The target is a bacterial addiction module antidote protein.

Target sequence: MPTIPYRDLLLKRLQDPTEAAHYLTACLEEGDGVFLIGLRDVVDAQGGMAHLAEATGLNRETLYRTLSENGNPRLSSLSLIIEALGLRLRIESPEDDPRAAE

Starting binder sequence: SLRRYYAGLDFLFEYLVKEGNPEGVALVISLAYNDAESEEEIQVIYAGMRAAMRLIKRYGYDRAEYAQQIIDALRALGEDQLAEKFREIANE

This is the structural model for those sequences.
């Protein structure tokens, strides 16, 4: 019986930007720190920290600290990271959120 | 990071339940359980099972039929103890 690590299953789905956005939304509902380590998961799925450092111009050490449970990124740094992952930040009202039905 | 573990399960179940994929739900439960390193992580998996049952209802599926399909899929994976736990949760 193949024992694929749970993380490998998760990361495979996070290669799709739409799935990544849903995952990050679920992480953010659990807290800011969860969101930041969720971003690290998406980074791992979509090219890794070294590629992200090259794309954003941020050094790897700073990215690892920023994308941690206790990270506190500047909005500009967060925007660069999110855009490098093929995503975009947007603000929704609760009525427009398709997940608000519960 | 137990909250992240839950967020991952909730994310995966949202998609798998919506598309009518009880085998996928069972696989995720099995993989998460086999990777769990603490009793606290196991309890998060049980919370995920409860979330799956809520999502089944949310998307308008028959709870008893869908739950039985997940139970059968867990048994097909050799996860008899998880199948019995899922049955217990589905009957809450």
């Amino acid at each position: 019986m193949p024992t694929i690590p749970y993380r490998d299953l998760l990361l495979k789905r996070l290669q799709d930007p739409t799935e990544a956005a849903h995952y990050l939304t679920a992480c953010l509902e659990e807290g800011d720190g969860v969101f930041l380590i969720g971003l690290r998961d998406v980074v791992d799925a979509q090219g890794g920290m070294a590629h992200l450092a090259e794309a954003t111009g941020l050094n790897r050490e700073t990215l690892y600290r920023t994308l941690s449970e206790n990270g506190n990124p500047r909005l500009s740094s967060l925007s660069l990271i999110i855009e490098a992952l093929g995503l975009r930040l947007r603000i929704e009202s609760p009525e427009d959120d398709p997940r608000a039905a519960e | 990071s137990l909250r992240r573990y839950y967020a991952g399960l909730d994310f995966l179940f949202e998609y798998l339940v919506k598309e009518g994929n009880p085998e996928g739900v069972a696989l995720v439960i099995s993989l998460a359980y086999n990777d769990a390193e603490s009793e606290e992580e196991i309890q998060v998996i049980y919370a995920g099972m409860r979330a799956a049952m809520r999502l089944i209802k949310r998307y308008g599926y028959d709870r008893a039929e869908y739950a039985q399909q997940i139970i059968d899929a867990l048994r097909a994976l050799g996860e008899d103890q998880l199948a019995e736990k899922f049955r217990e949760i589905a009957n809450e």

All structures and binding outcomes described here are computed predictions rather than measurements.

## Mutant 1: Leu12Phe

Binder Leu12, in helix 1, rests against target Tyr6 and Arg13. Incorporating Leu12Phe is predicted to leave affinity about the same, so the starting design remains the running best. The ring keeps both contacts and also reaches target Leu9 and Leu10. The site appears to accept a somewhat larger hydrophobic side chain without rewarding it.

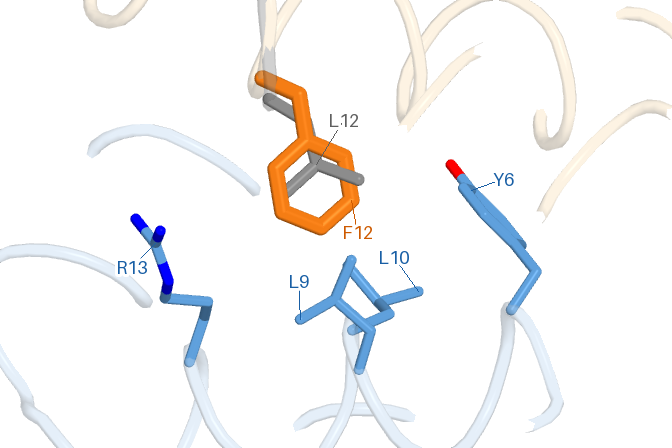
Leu12Phe, with the old side chain in gray, the new one in orange, and target Tyr6, Leu9, Leu10 and Arg13 in blue. Each close-up shows one of several predicted models, with close polar atoms joined by dashes; the description keeps to bonds found in a majority of the models.

## Mutant 2: Leu12Lys

Leu12Lys puts a positive charge in place of the same leucine, beside target Tyr6 and Arg13. When it is modeled, the complex is destabilized. No reliable binding arrangement emerges, plausibly because lysine brings a charge into a largely hydrophobic patch next to an arginine.

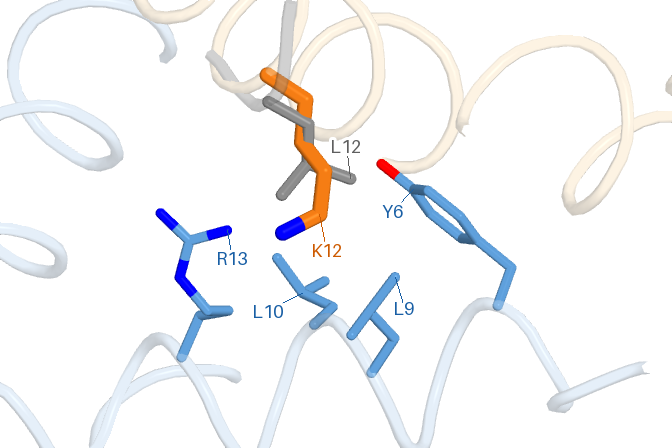
Leu12Lys with target Tyr6, Leu9, Leu10 and Arg13.

## Mutant 3: Ala7Tyr

Binder Ala7, in helix 1, sits against target Ala26 and Cys27. Next to the running best, the Ala7Tyr mutant is predicted to bind worse. Its placement on the target is uncertain. The helices probably approach too closely here to leave room for a ring.

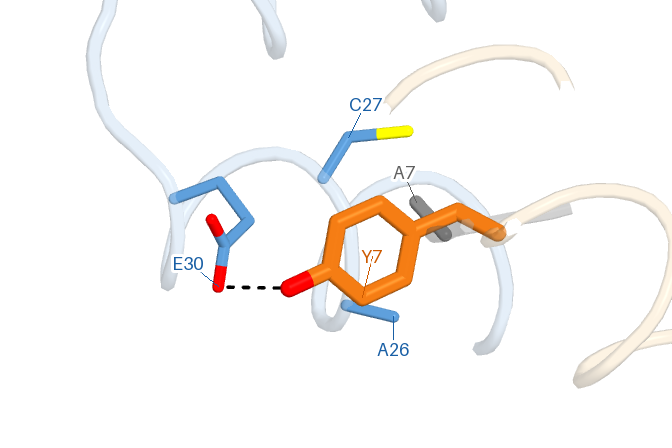
Ala7Tyr with target Ala26, Cys27 and Glu30.

## Mutant 4: Phe11Ser and Leu12Phe

Binder Phe11 nestles among target Leu10, Arg13, Leu14, Glu19, His22 and Tyr23, while its neighbor Leu12 meets target Tyr6 and Arg13. Incorporating Phe11Ser and Leu12Phe is expected to reduce affinity. The complex cannot be modeled with confidence. Since Leu12Phe alone is about neutral, the likely cause is Phe11Ser, which leaves a small polar group where a ring filled a pocket.

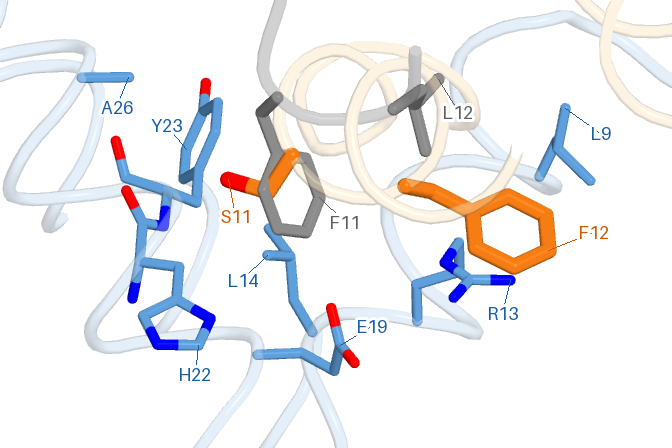
Phe11Ser and Leu12Phe, laid onto the earlier design's pose, with target Leu9, Arg13, Leu14, Glu19, His22, Tyr23 and Ala26.

## Mutant 5: Leu12Trp and Asp35Val

Leu12Trp enlarges the side chain facing target Tyr6 and Arg13. Asp35Val replaces a helix 2 residue that touches target Pro5 and Tyr6 and hydrogen-bonds to the latter's backbone. When the pair is modeled, the complex is destabilized, with no dependable pose. Tryptophan may be too large, and valine's side chain cannot form the hydrogen bond, but these effects cannot be separated.

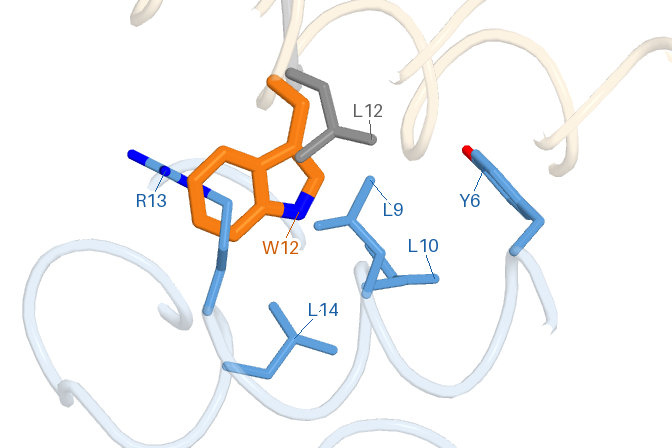
Leu12Trp, laid onto the earlier design's pose, with target Tyr6, Leu9, Leu10, Arg13 and Leu14.

## Mutant 6: Leu31Trp and Arg58Tyr

Binder Leu31, in helix 2, contacts target Tyr6 and Leu9, and binder Arg58, in helix 3, forms a salt bridge with target Glu102. Next to the running best, the mutant with Leu31Trp and Arg58Tyr is predicted to bind worse. Its binding geometry is unresolved. Crowding at position 31, loss of the salt bridge, or both could be responsible.

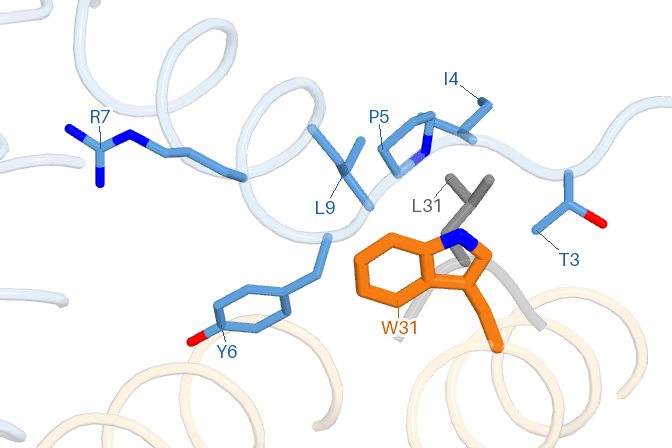
Leu31Trp with target Thr3, Ile4, Pro5, Tyr6, Arg7 and Leu9.

## Mutant 7: Ala7Trp

Ala7Trp swaps the methyl group facing target Ala26 and Cys27 for the largest aromatic side chain. Incorporating it is predicted to reduce affinity. As with tyrosine, no convincing complex results, which supports the inference that space at position 7 is tight.

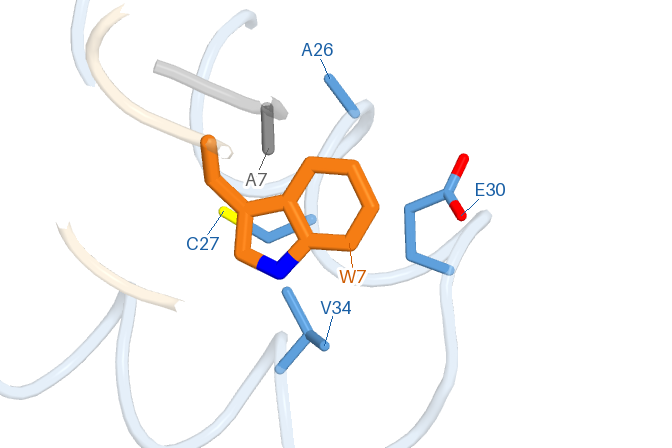
Ala7Trp with target Ala26, Cys27, Glu30 and Val34.

## Mutant 8: Tyr5Leu

Binder Tyr5, in helix 1, leans on target Tyr6. When Tyr5Leu is modeled, the complex is greatly stabilized, and this mutant becomes the running best. Leucine still touches target Tyr6, while binder Tyr15 loses its contact with target Arg13. The contacts do not explain so large a gain, though leucine's stronger preference for helices may contribute.

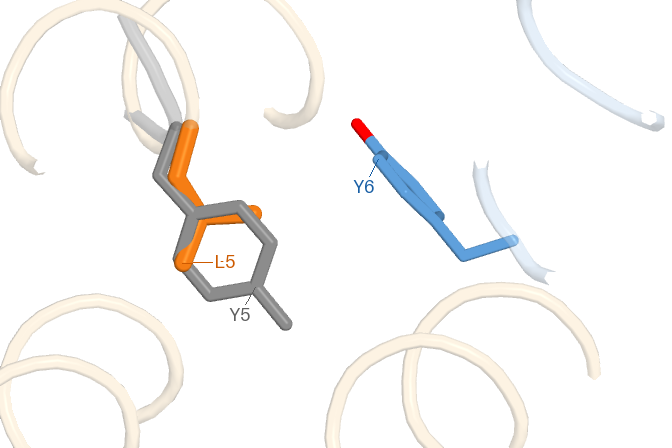
Tyr5Leu beside target Tyr6.

## Mutant 9: Leu31Ala

In the running best, binder Leu31 touches target Ile4, Tyr6 and Leu9. Next to that design, the Leu31Ala mutant is predicted to bind far better, and the mutation is carried forward.

Alanine retains only the Tyr6 contact. Binder Leu12 and Val28 come away from target Leu9, and binder Ala32 from target Tyr6, while binder Glu19 gains a salt bridge with target Arg13. A smaller side chain may let the binder settle with less strain, even as some packing is lost.

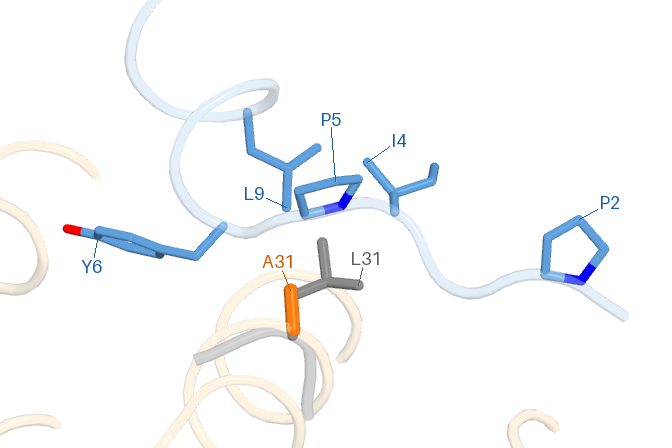
Leu31Ala with target Pro2, Ile4, Pro5, Tyr6 and Leu9.

## Mutant 10: Asp10Tyr

Binder Asp10, in helix 1, now only grazes target Ala26. Incorporating Asp10Tyr is predicted to reduce affinity sharply. The tyrosine lies against target Tyr23 and Ala26, but the binder adopts a different pose, suggesting that the ring is accommodated at the expense of the wider interface.

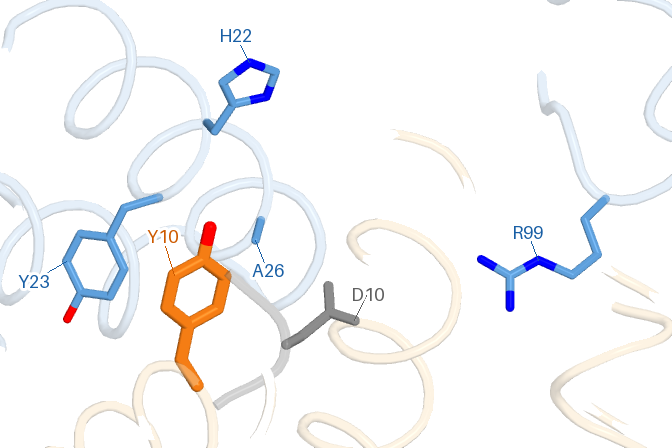
Asp10Tyr with target His22, Tyr23, Ala26 and Arg99.

## Mutant 11: Gly8Trp and Tyr15Arg

In binder helix 1, Gly8 lightly brushes target Tyr6 and Tyr23. Binder Tyr15 contacts target Glu19 and His22, hydrogen-bonding to the histidine. When Gly8Trp and Tyr15Arg are modeled together, the complex is strongly destabilized.

The tryptophan reaches target Tyr6 and Leu10. The arginine forms a salt bridge with target Glu19 but lies near the like charge of target Arg13. Binder Leu5 and Leu9 lose their packing against target Tyr6, as does binder Ala7 against target Ala26. The tryptophan may wedge the helix away, although neither mutation is tested alone.

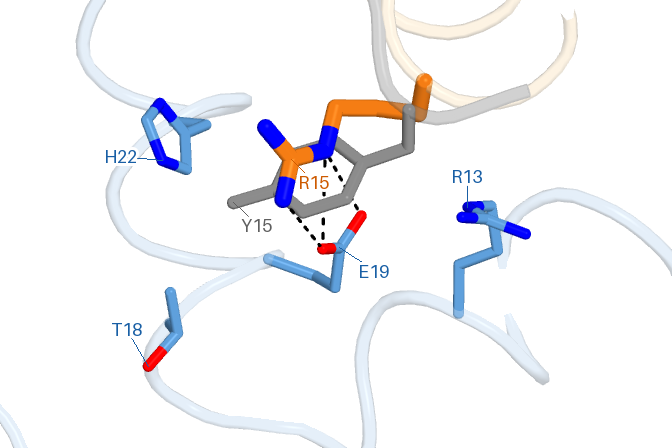
Tyr15Arg with target Arg13, Thr18, Glu19 and His22.

## Mutant 12: Asp10Arg

Asp10Arg reverses the charge of the binder residue that skims target Ala26. Next to the running best, this mutant is predicted to bind about equally well, and it is not kept. Arginine forms salt bridges with target Glu29 and Glu30. Losses elsewhere may offset them: binder Leu9 no longer packs against target Tyr6, and binder Glu19 no longer pairs with target Arg13.

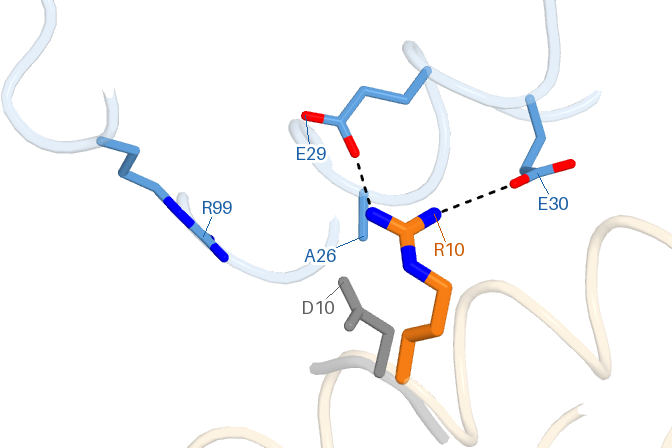
Asp10Arg with target Ala26, Glu29, Glu30 and Arg99.

## Mutant 13: Asp10Arg and Tyr15Ala

Here Asp10Arg, near target Ala26, is joined by Tyr15Ala, which removes the ring touching target Glu19 and His22 and its hydrogen bond. Incorporating both is predicted to boost affinity, giving a new running best.

Arginine again pairs with target Glu29 and Glu30, despite nearby target Arg99. The alanine scarcely reaches target Arg13 and Glu19, and binder Arg58 loses its packing against target Glu102. Because Asp10Arg alone is about neutral, Tyr15Ala appears to make the difference in this background, perhaps by freeing the helix from accommodating a rigid ring.

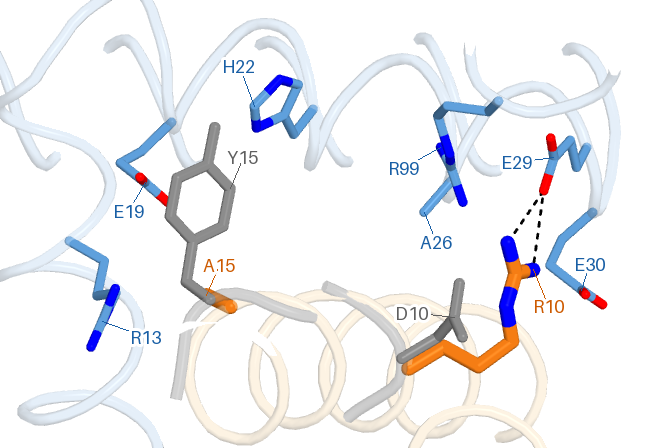
Tyr15Ala and Asp10Arg with target Arg13, Glu19, His22, Ala26, Glu29, Glu30 and Arg99.

## Mutant 14: Leu5Lys and Leu16Glu

Binder Leu5 rests on target Tyr6, and binder Leu16, farther along helix 1, makes marginal contact with target Arg13. When Leu5Lys and Leu16Glu are modeled, the stability of the complex is essentially unaffected, and the running best stands.

Lysine keeps the Tyr6 contact, presumably through its hydrocarbon stem, and glutamate forms a salt bridge with target Arg13. Among other shifts, binder Arg10 gains a hydrogen bond to the backbone of target Ala26, while binder Asp35 loses its bond to that of target Tyr6. Gains and losses may cancel.

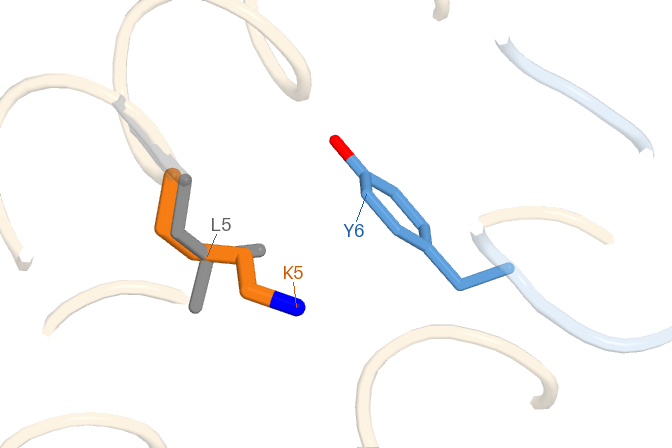
Leu5Lys beside target Tyr6.

## Mutant 15: Leu5Pro and Leu77Ile

Binder Leu5 contacts target Tyr6, and binder Leu77, in helix 4, contacts target Met1. Next to the running best, the mutant with Leu5Pro and Leu77Ile is predicted to bind far worse.

Proline meets target Val34 instead, and isoleucine hardly reaches Met1. Binder Arg3 loses its packing against target Glu30, and binder Arg4 its salt bridge with target Asp41. Proline lacks the backbone hydrogen needed for helical bonding and may distort the start of helix 1, though a contribution from Leu77Ile cannot be excluded.

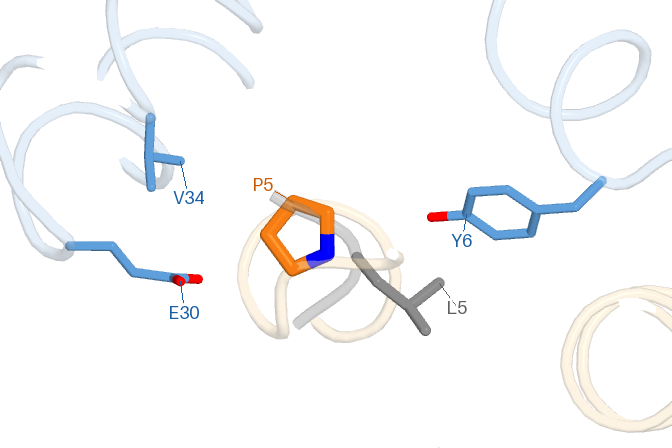
Leu5Pro with target Tyr6, Glu30 and Val34.

## Mutant 16: Leu12Glu and Leu27Lys

Binder Leu12 now lies against target Tyr6, Leu10 and Arg13, and binder Leu27, in helix 2, against target Leu9. Incorporating Leu12Glu and Leu27Lys is expected to reduce affinity.

Glutamate forms a salt bridge with target Arg13 and a hydrogen bond to the backbone of target Leu10 but gives up Tyr6, while lysine still touches Leu9. The new bonds may not repay the cost of putting charges on a hydrophobic surface, and either mutation could be responsible.

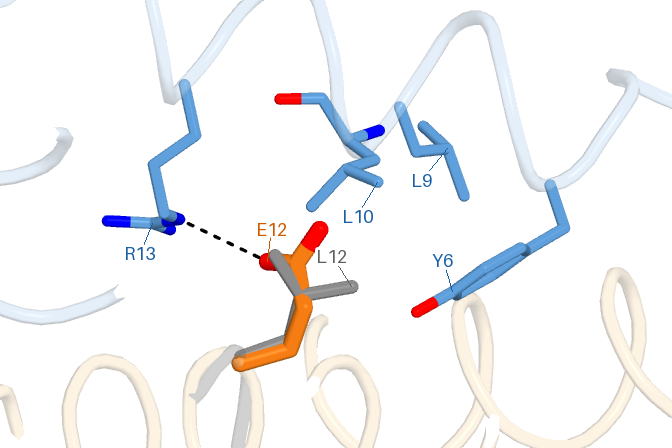
Leu12Glu with target Tyr6, Leu9, Leu10 and Arg13.

## Mutant 17: Ala15Glu

Binder Ala15 makes only glancing contact with target Arg13 and Glu19. When Ala15Glu is modeled, the complex is about as stable as before, and the mutation is not kept. Glutamate hydrogen-bonds to target His22, but both it and binder Glu19 lie near target Glu19, so repulsion may cancel the benefit.

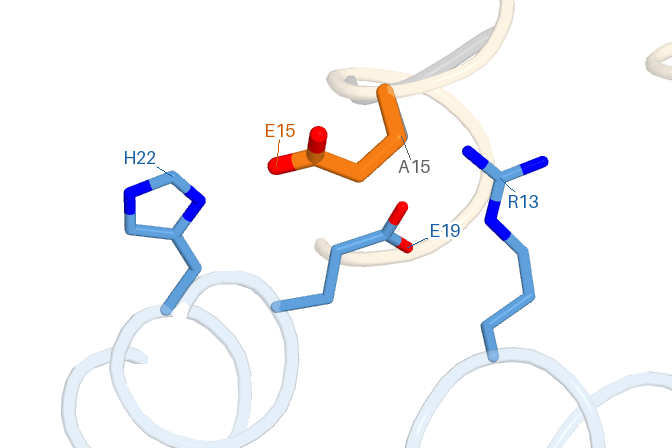
Ala15Glu with target Arg13, Glu19 and His22.

## The overall best design

Mutant 13 ranks highest in the series. It carries Tyr5Leu, Asp10Arg, Tyr15Ala and Leu31Ala, has a confidently modeled interface, and is predicted to bind far better than the starting design.

Final binder sequence: SLRRLYAGLRFLFEALVKEGNPEGVALVISAAYNDAESEEEIQVIYAGMRAAMRLIKRYGYDRAEYAQQIIDALRALGEDQLAEKFREIANE

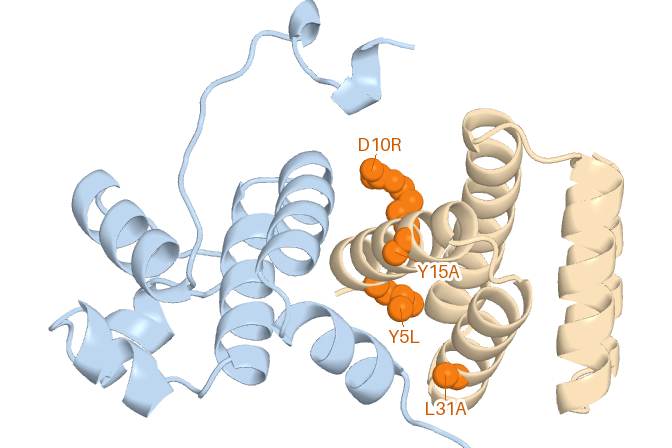
The whole final complex, with the target in pale blue, the binder in pale orange, and side chains that differ from the start as orange spheres.

## What this target wants from a binder

The predictions favor an interface carried by binder helix 1, with Phe11 in the pocket between target Leu10, Leu14, His22 and Tyr23, and leucine or phenylalanine at position 12. Target Tyr6 is surrounded by binder Leu5, Leu9, Leu12, Val28 and Ala31, and its backbone is held by binder Asp35.

Salt bridges line the edges: binder Arg4 pairs with target Asp41, binder Arg10 with target Glu29 and Glu30, binder Glu14 with target Arg99, and binder Glu19 with target Arg13. Adding such a pair does not reliably improve predicted binding.

The largest predicted gains come from smaller side chains, leucine at binder position 5 and alanine at 31. The predictions also favor alanine at 7 and, alongside Arg10, alanine or glutamate at 15. They disfavor bulky rings at 7 and 10, serine at 11 and lysine at 12. Proline at 5, tryptophan at 8, 12 or 31, and glutamate at 12 also warrant caution, though each is seen only alongside a second mutation.